# Nanobody variants against a bacterial DUF4180 protein

The target is a bacterial DUF4180 domain-containing protein.

Target sequence: MDRFDEIAGETVLFAAADGSPIAGPTDVADLIGEAFSREARTIVLPVARLDPRFLVLSSRIAGEVIQKFTNYGFRVVILGDVSTAAAGSEPLQAFIRESNRGEGLWFLDDEAGLRARLER

Starting nanobody, numbered sequentially along the chain: QVQLVESGGGLVQAGGSLRLSCAASGFTGPILRMAWYRQAPGKEREWVAAIVVEFDKTRYADSVKGRFTISRDNAKNTVYLQMNSLKPEDTAVYYCNVKEALGGSRYASYWGQGTQVTVSA

All structures and binding outcomes here are computed predictions, not experimental measurements.

## 1. L32N

The starting design, the first template, has no reliable pose, so CDR1 residue Leu32 has no assignable contacts. The swap to polar asparagine ranks lower. The variant also lacks a dependable pose, leaving the drop unexplained.

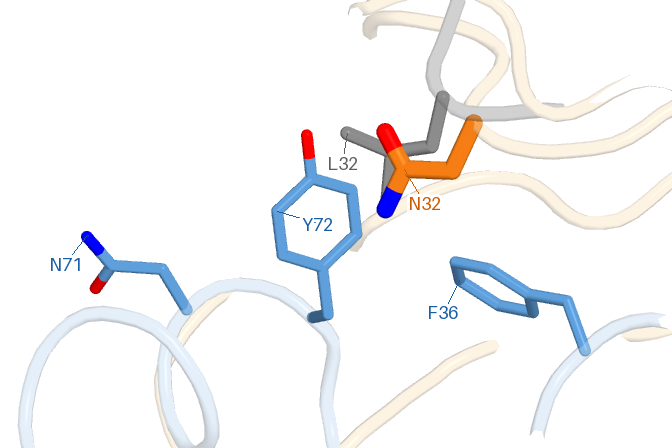
L32N near target Phe36, Asn71 and Tyr72, with the old side chain gray, the new one orange and target residues blue. These views use one predicted model apiece and draw its polar contacts as dashes; the text goes by what most predictions agree on, which may be fewer bonds.

## 2. S105D

Ser105 in CDR3 likewise has no established partner. Aspartate here is predicted to impair binding. Placement remains uncertain, so the added charge cannot be linked to any target residue.

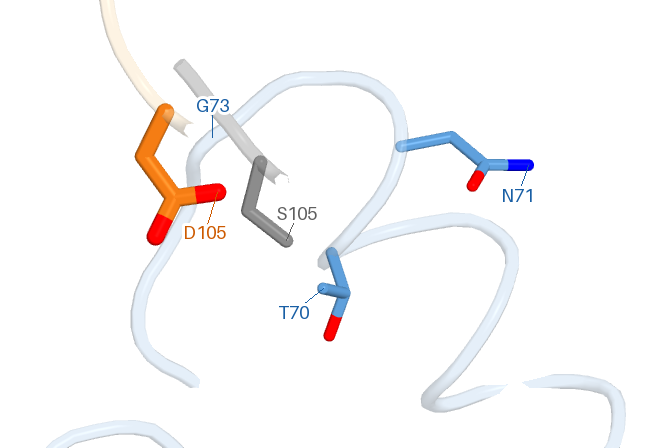
S105D with target Thr70, Asn71 and Gly73.

## 3. R33Q+R59S+K99D

These swaps remove a positive charge from each CDR, at residues whose contacts are undefined. Predicted binding is weaker. No credible pose emerges, and the three effects cannot be separated.

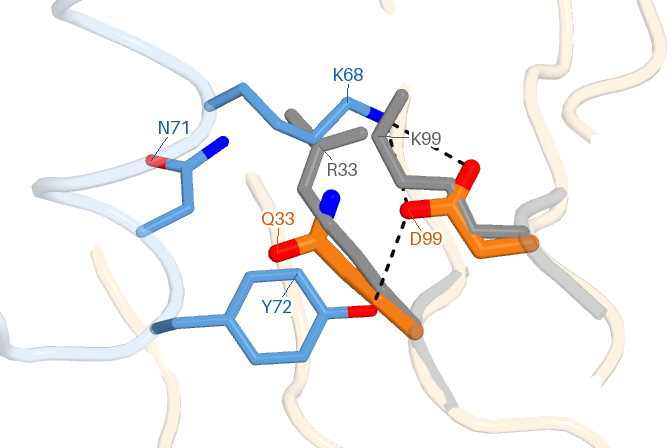
R33Q and K99D near target Lys68, Asn71 and Tyr72, with the old binder overlaid on the new pose.

## 4. R33M

Arg33 in CDR1, still without assignable contacts, becomes methionine. The swap is predicted to be advantageous, and the variant becomes the template. A defined pose appears, with Met33 against target Phe36. A flexible nonpolar chain plausibly suits this aromatic ring better than arginine does.

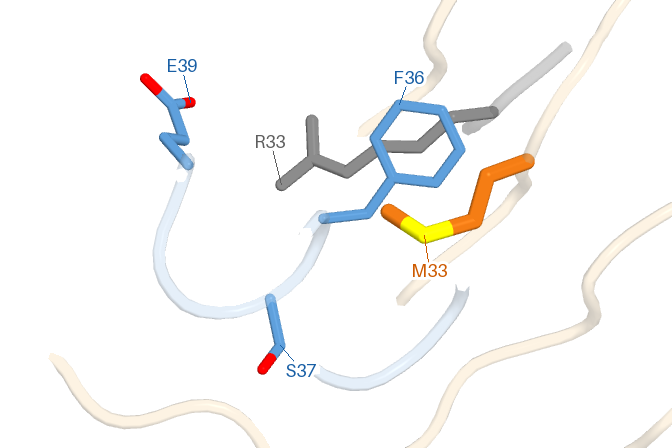
R33M with target Phe36, Ser37 and Glu39.

## 5. G103P

Gly103 in CDR3 makes no persistent contact with the target. Proline is predicted to improve binding and is carried forward. It makes no lasting contact either, and binder Arg59 loses a hydrogen bond to the target's Asp30 backbone. Contacts do not explain the gain, though proline may usefully stiffen the loop.

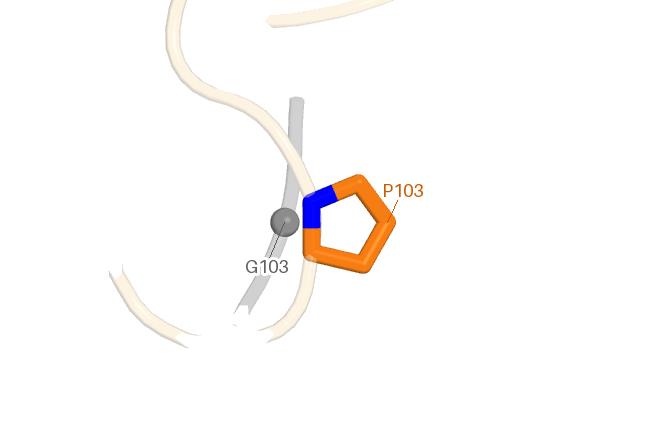
G103P, with no target residue near enough to draw.

## 6. V52L

Val52 in CDR2 only grazes target Ala29, Ile32 and Gly33. Leucine is predicted to be tolerated, and the template stays. The longer chain rests on target Gly33 and binder Ser105 meets target Thr70, but binder Lys57 leaves target Ala29. These changes may cancel.

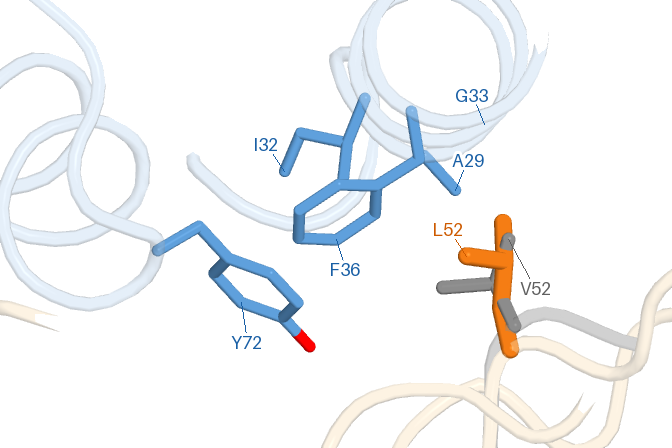
V52L with target Ala29, Ile32, Gly33, Phe36 and Tyr72.

## 7. M33I

Binder Met33, which lies against target Phe36, becomes isoleucine. The ranking is essentially unchanged, and methionine stays. Isoleucine covers the same ring, suggesting that either nonpolar shape serves. Elsewhere gains and losses seem to balance: binder Arg59 forms a salt bridge with target Asp30, for example, while binder Leu32 loses target Phe36.

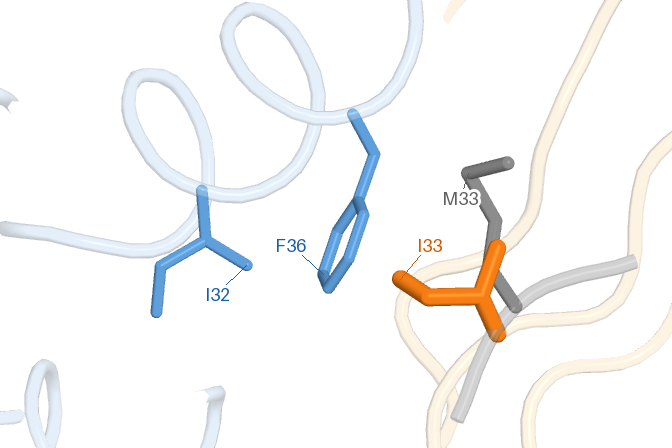
M33I with target Ile32 and Phe36.

## 8. F55Y

Phe55 in CDR2 sits against target Thr26, Ala29, Ile32 and Lys68. Adding a hydroxyl is predicted to be damaging. Tyr55 hydrogen-bonds to the target's Pro25 backbone but no longer contacts Ile32 or Lys68. The new bond probably does not repay the lost packing.

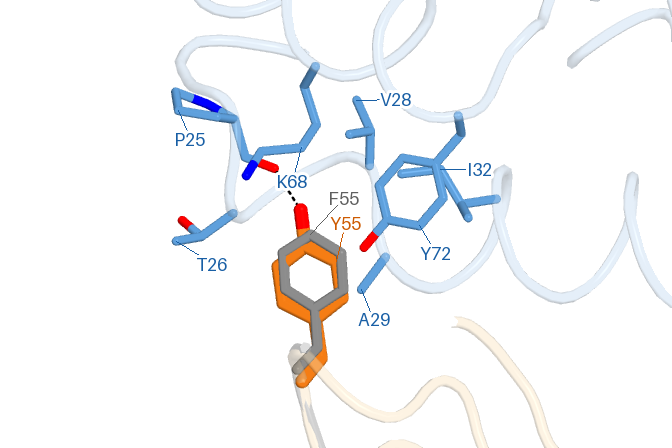
F55Y with target Pro25, Thr26, Val28, Ala29, Ile32, Lys68 and Tyr72.

## 9. E54Y+F55Y+Y107K

Beside binder Phe55, Glu54 forms a salt bridge with target Lys68 and a hydrogen bond with Tyr72. In CDR3, Tyr107 contacts target Phe36 and hydrogen-bonds to Arg41. The triple variant ranks lower.

Tyr54 still touches target Lys68 but cannot pair with its charge, and Tyr55 again bonds to the target's Pro25 backbone. Lys107 reaches target Phe36, Phe74 and the Gly73 backbone. The lost salt bridge may contribute, but F55Y alone already lowers the ranking.

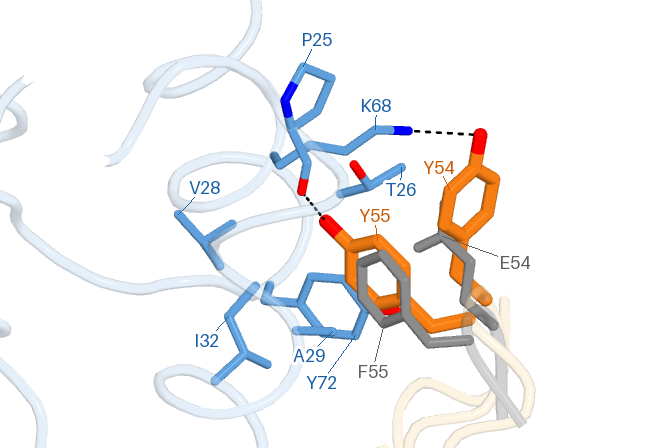
E54Y and F55Y with target Pro25, Thr26, Val28, Ala29, Ile32, Lys68 and Tyr72.

## 10. S105N

Binder Ser105 now hydrogen-bonds to the target's Thr70 backbone. With asparagine, predicted binding is about the same, so serine remains. Asn105 leans on Thr70 without that bond, which suggests the bond is dispensable.

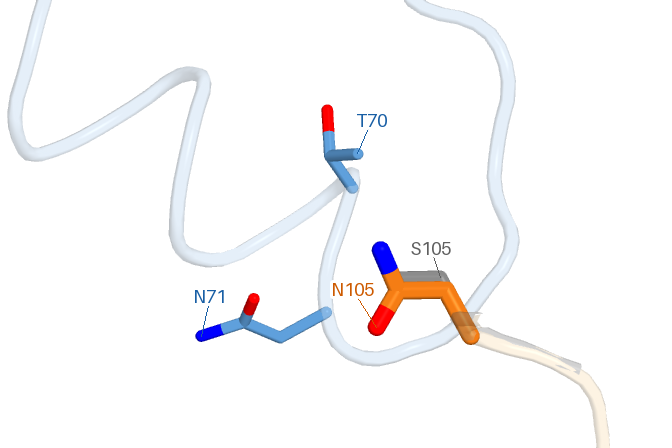
S105N with target Thr70 and Asn71.

## 11. Y107G

This swap removes the binder side chain that engages target Phe36 and Arg41. Predicted binding is far weaker. Gly107 holds no stable contact, and binder Leu32 loses target Phe36. Binder Lys99 also loses its salt bridge to target Glu39, and framework Tyr37 its bond to the target's Ser37 backbone. A large residue at 107 probably supports the surrounding interface.

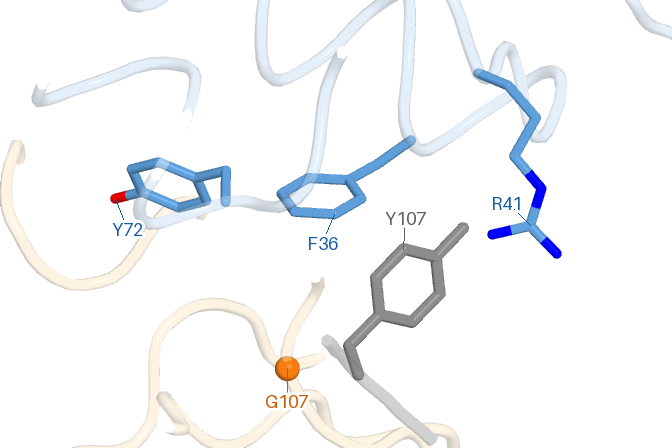
Y107G with target Phe36, Arg41 and Tyr72.

## 12. M33E+V52L+V53P

Binder Met33 contacts target Phe36, Val52 brushes the target's Ala29–Gly33 stretch, and Val53 in CDR2 has no regular partner. The combination ranks far higher and becomes the template.

Glu33 still lies on target Phe36, presumably through its methylene groups. Leu52 fits against target Ile32 and Gly33, while Pro53 has no steady contact. Binder Tyr37 adds a bond to the target's Phe36 backbone, and Phe55 reaches target Tyr72. Proline may shape CDR2 for a closer fit, but no single swap can be credited, and V52L alone was neutral.

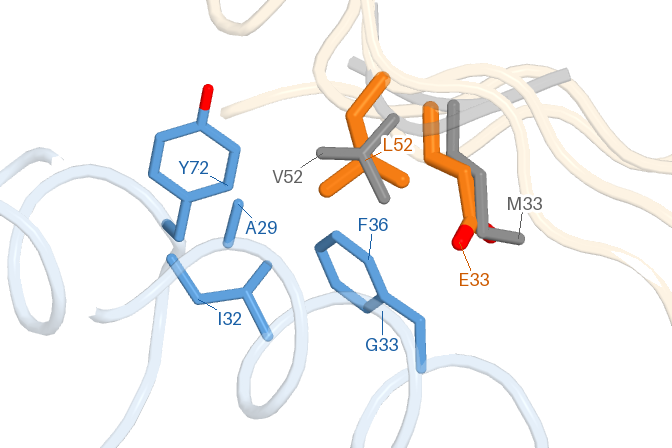
M33E and V52L with target Ala29, Ile32, Gly33, Phe36 and Tyr72.

## 13. L32I+E33H+N97L

Binder Leu32 spans target Phe36 and Tyr72, Glu33 rests on Phe36, and Asn97 in CDR3 skims target Glu39. Together the swaps are predicted to impair binding severely.

Of these target residues, binder Ile32 keeps only Tyr72, His33 stays on Phe36, and Leu97 remains marginal at Glu39. Binder Tyr37 loses target Ser37, and Arg59 its bond to the target's Gly33 backbone. A poorer fit along this helix is plausible, but the responsible swap is unknown.

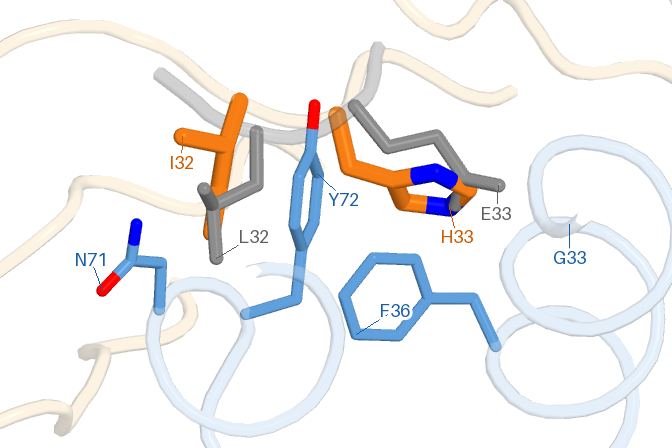
L32I and E33H with target Gly33, Phe36, Asn71 and Tyr72.

## 14. Y107R

In this template, binder Tyr107 contacts target Phe36, Arg41, Gly73 and Phe74 and hydrogen-bonds to the Glu39 and Ala40 backbones. Arginine is predicted to be tolerated but is not adopted. It keeps most of the packing and bonds to the target backbone at Ala40, Tyr72 and Gly73. Its long, flat-ended chain may substitute for the ring despite the like charge of nearby target Arg41.

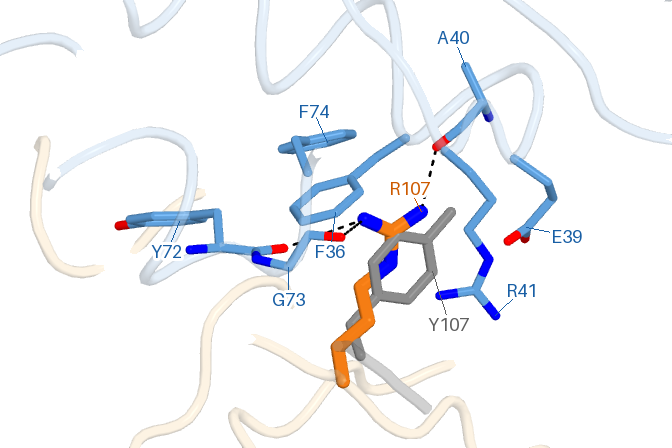
Y107R with target Phe36, Glu39, Ala40, Arg41, Tyr72, Gly73 and Phe74.

## 15. R59W

Arg59 in CDR2 lies on target Gly33 and hydrogen-bonds to its backbone. The tryptophan variant ranks lower. Trp59 instead contacts target Ala29 and Asp30, hydrogen-bonding to the latter, while binder Leu52 also loses target Gly33. The rigid ring may prevent a close approach to that part of the helix.

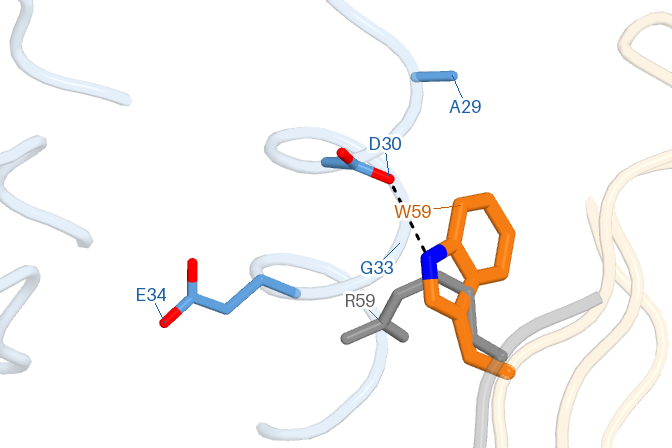
R59W with target Ala29, Asp30, Gly33 and Glu34.

## What the predictions favor

Variant 12 is the best design, ranking far above the start with a confidently modelled interface. It differs from the start by R33E+V52L+V53P+G103P.

Its sequence is: QVQLVESGGGLVQAGGSLRLSCAASGFTGPILEMAWYRQAPGKEREWVAAILPEFDKTRYADSVKGRFTISRDNAKNTVYLQMNSLKPEDTAVYYCNVKEALPGSRYASYWGQGTQVTVSA

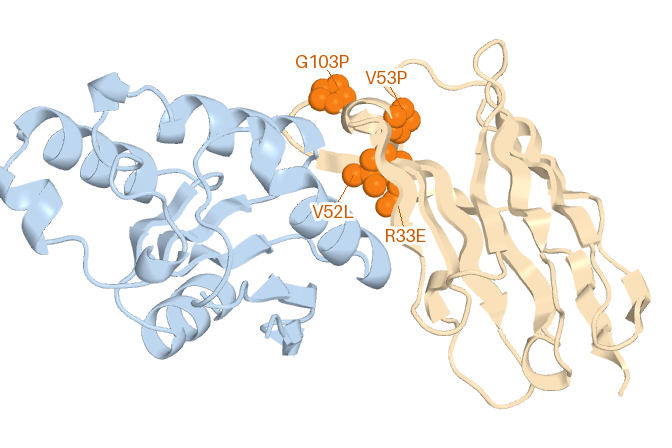
The whole complex, with the target pale blue, the binder pale orange and side chains that differ from the start as orange spheres.

The predictions favor covering target Phe36 and Tyr72 with side chains that can pack against rings. Binder Leu32 spans both, while Phe36 also meets methionine, isoleucine or, in the best combination, glutamate at 33. Position 107 calls for a large residue, tyrosine or arginine, that both packs and bonds to the target backbone. Binder Leu52, Phe55 and Arg59 cover the helix around target Ile32 and Gly33, and framework Tyr37 and Trp47 meet target Ser37.

The best design also pairs binder Glu54, Lys57 and Lys99 with target Lys68, Asp30 and Glu39, respectively, although no single swap tests these salt bridges. Proline is favored at binder position 103, and at 53 within its combination, without steady target contact.

The predictions argue against arginine at binder position 33, tyrosine at 55, tryptophan at 59 and especially glycine at 107. They also disfavor L32I+E33H+N97L as a set and, in the absence of a reliable pose, Asn32 and Asp105.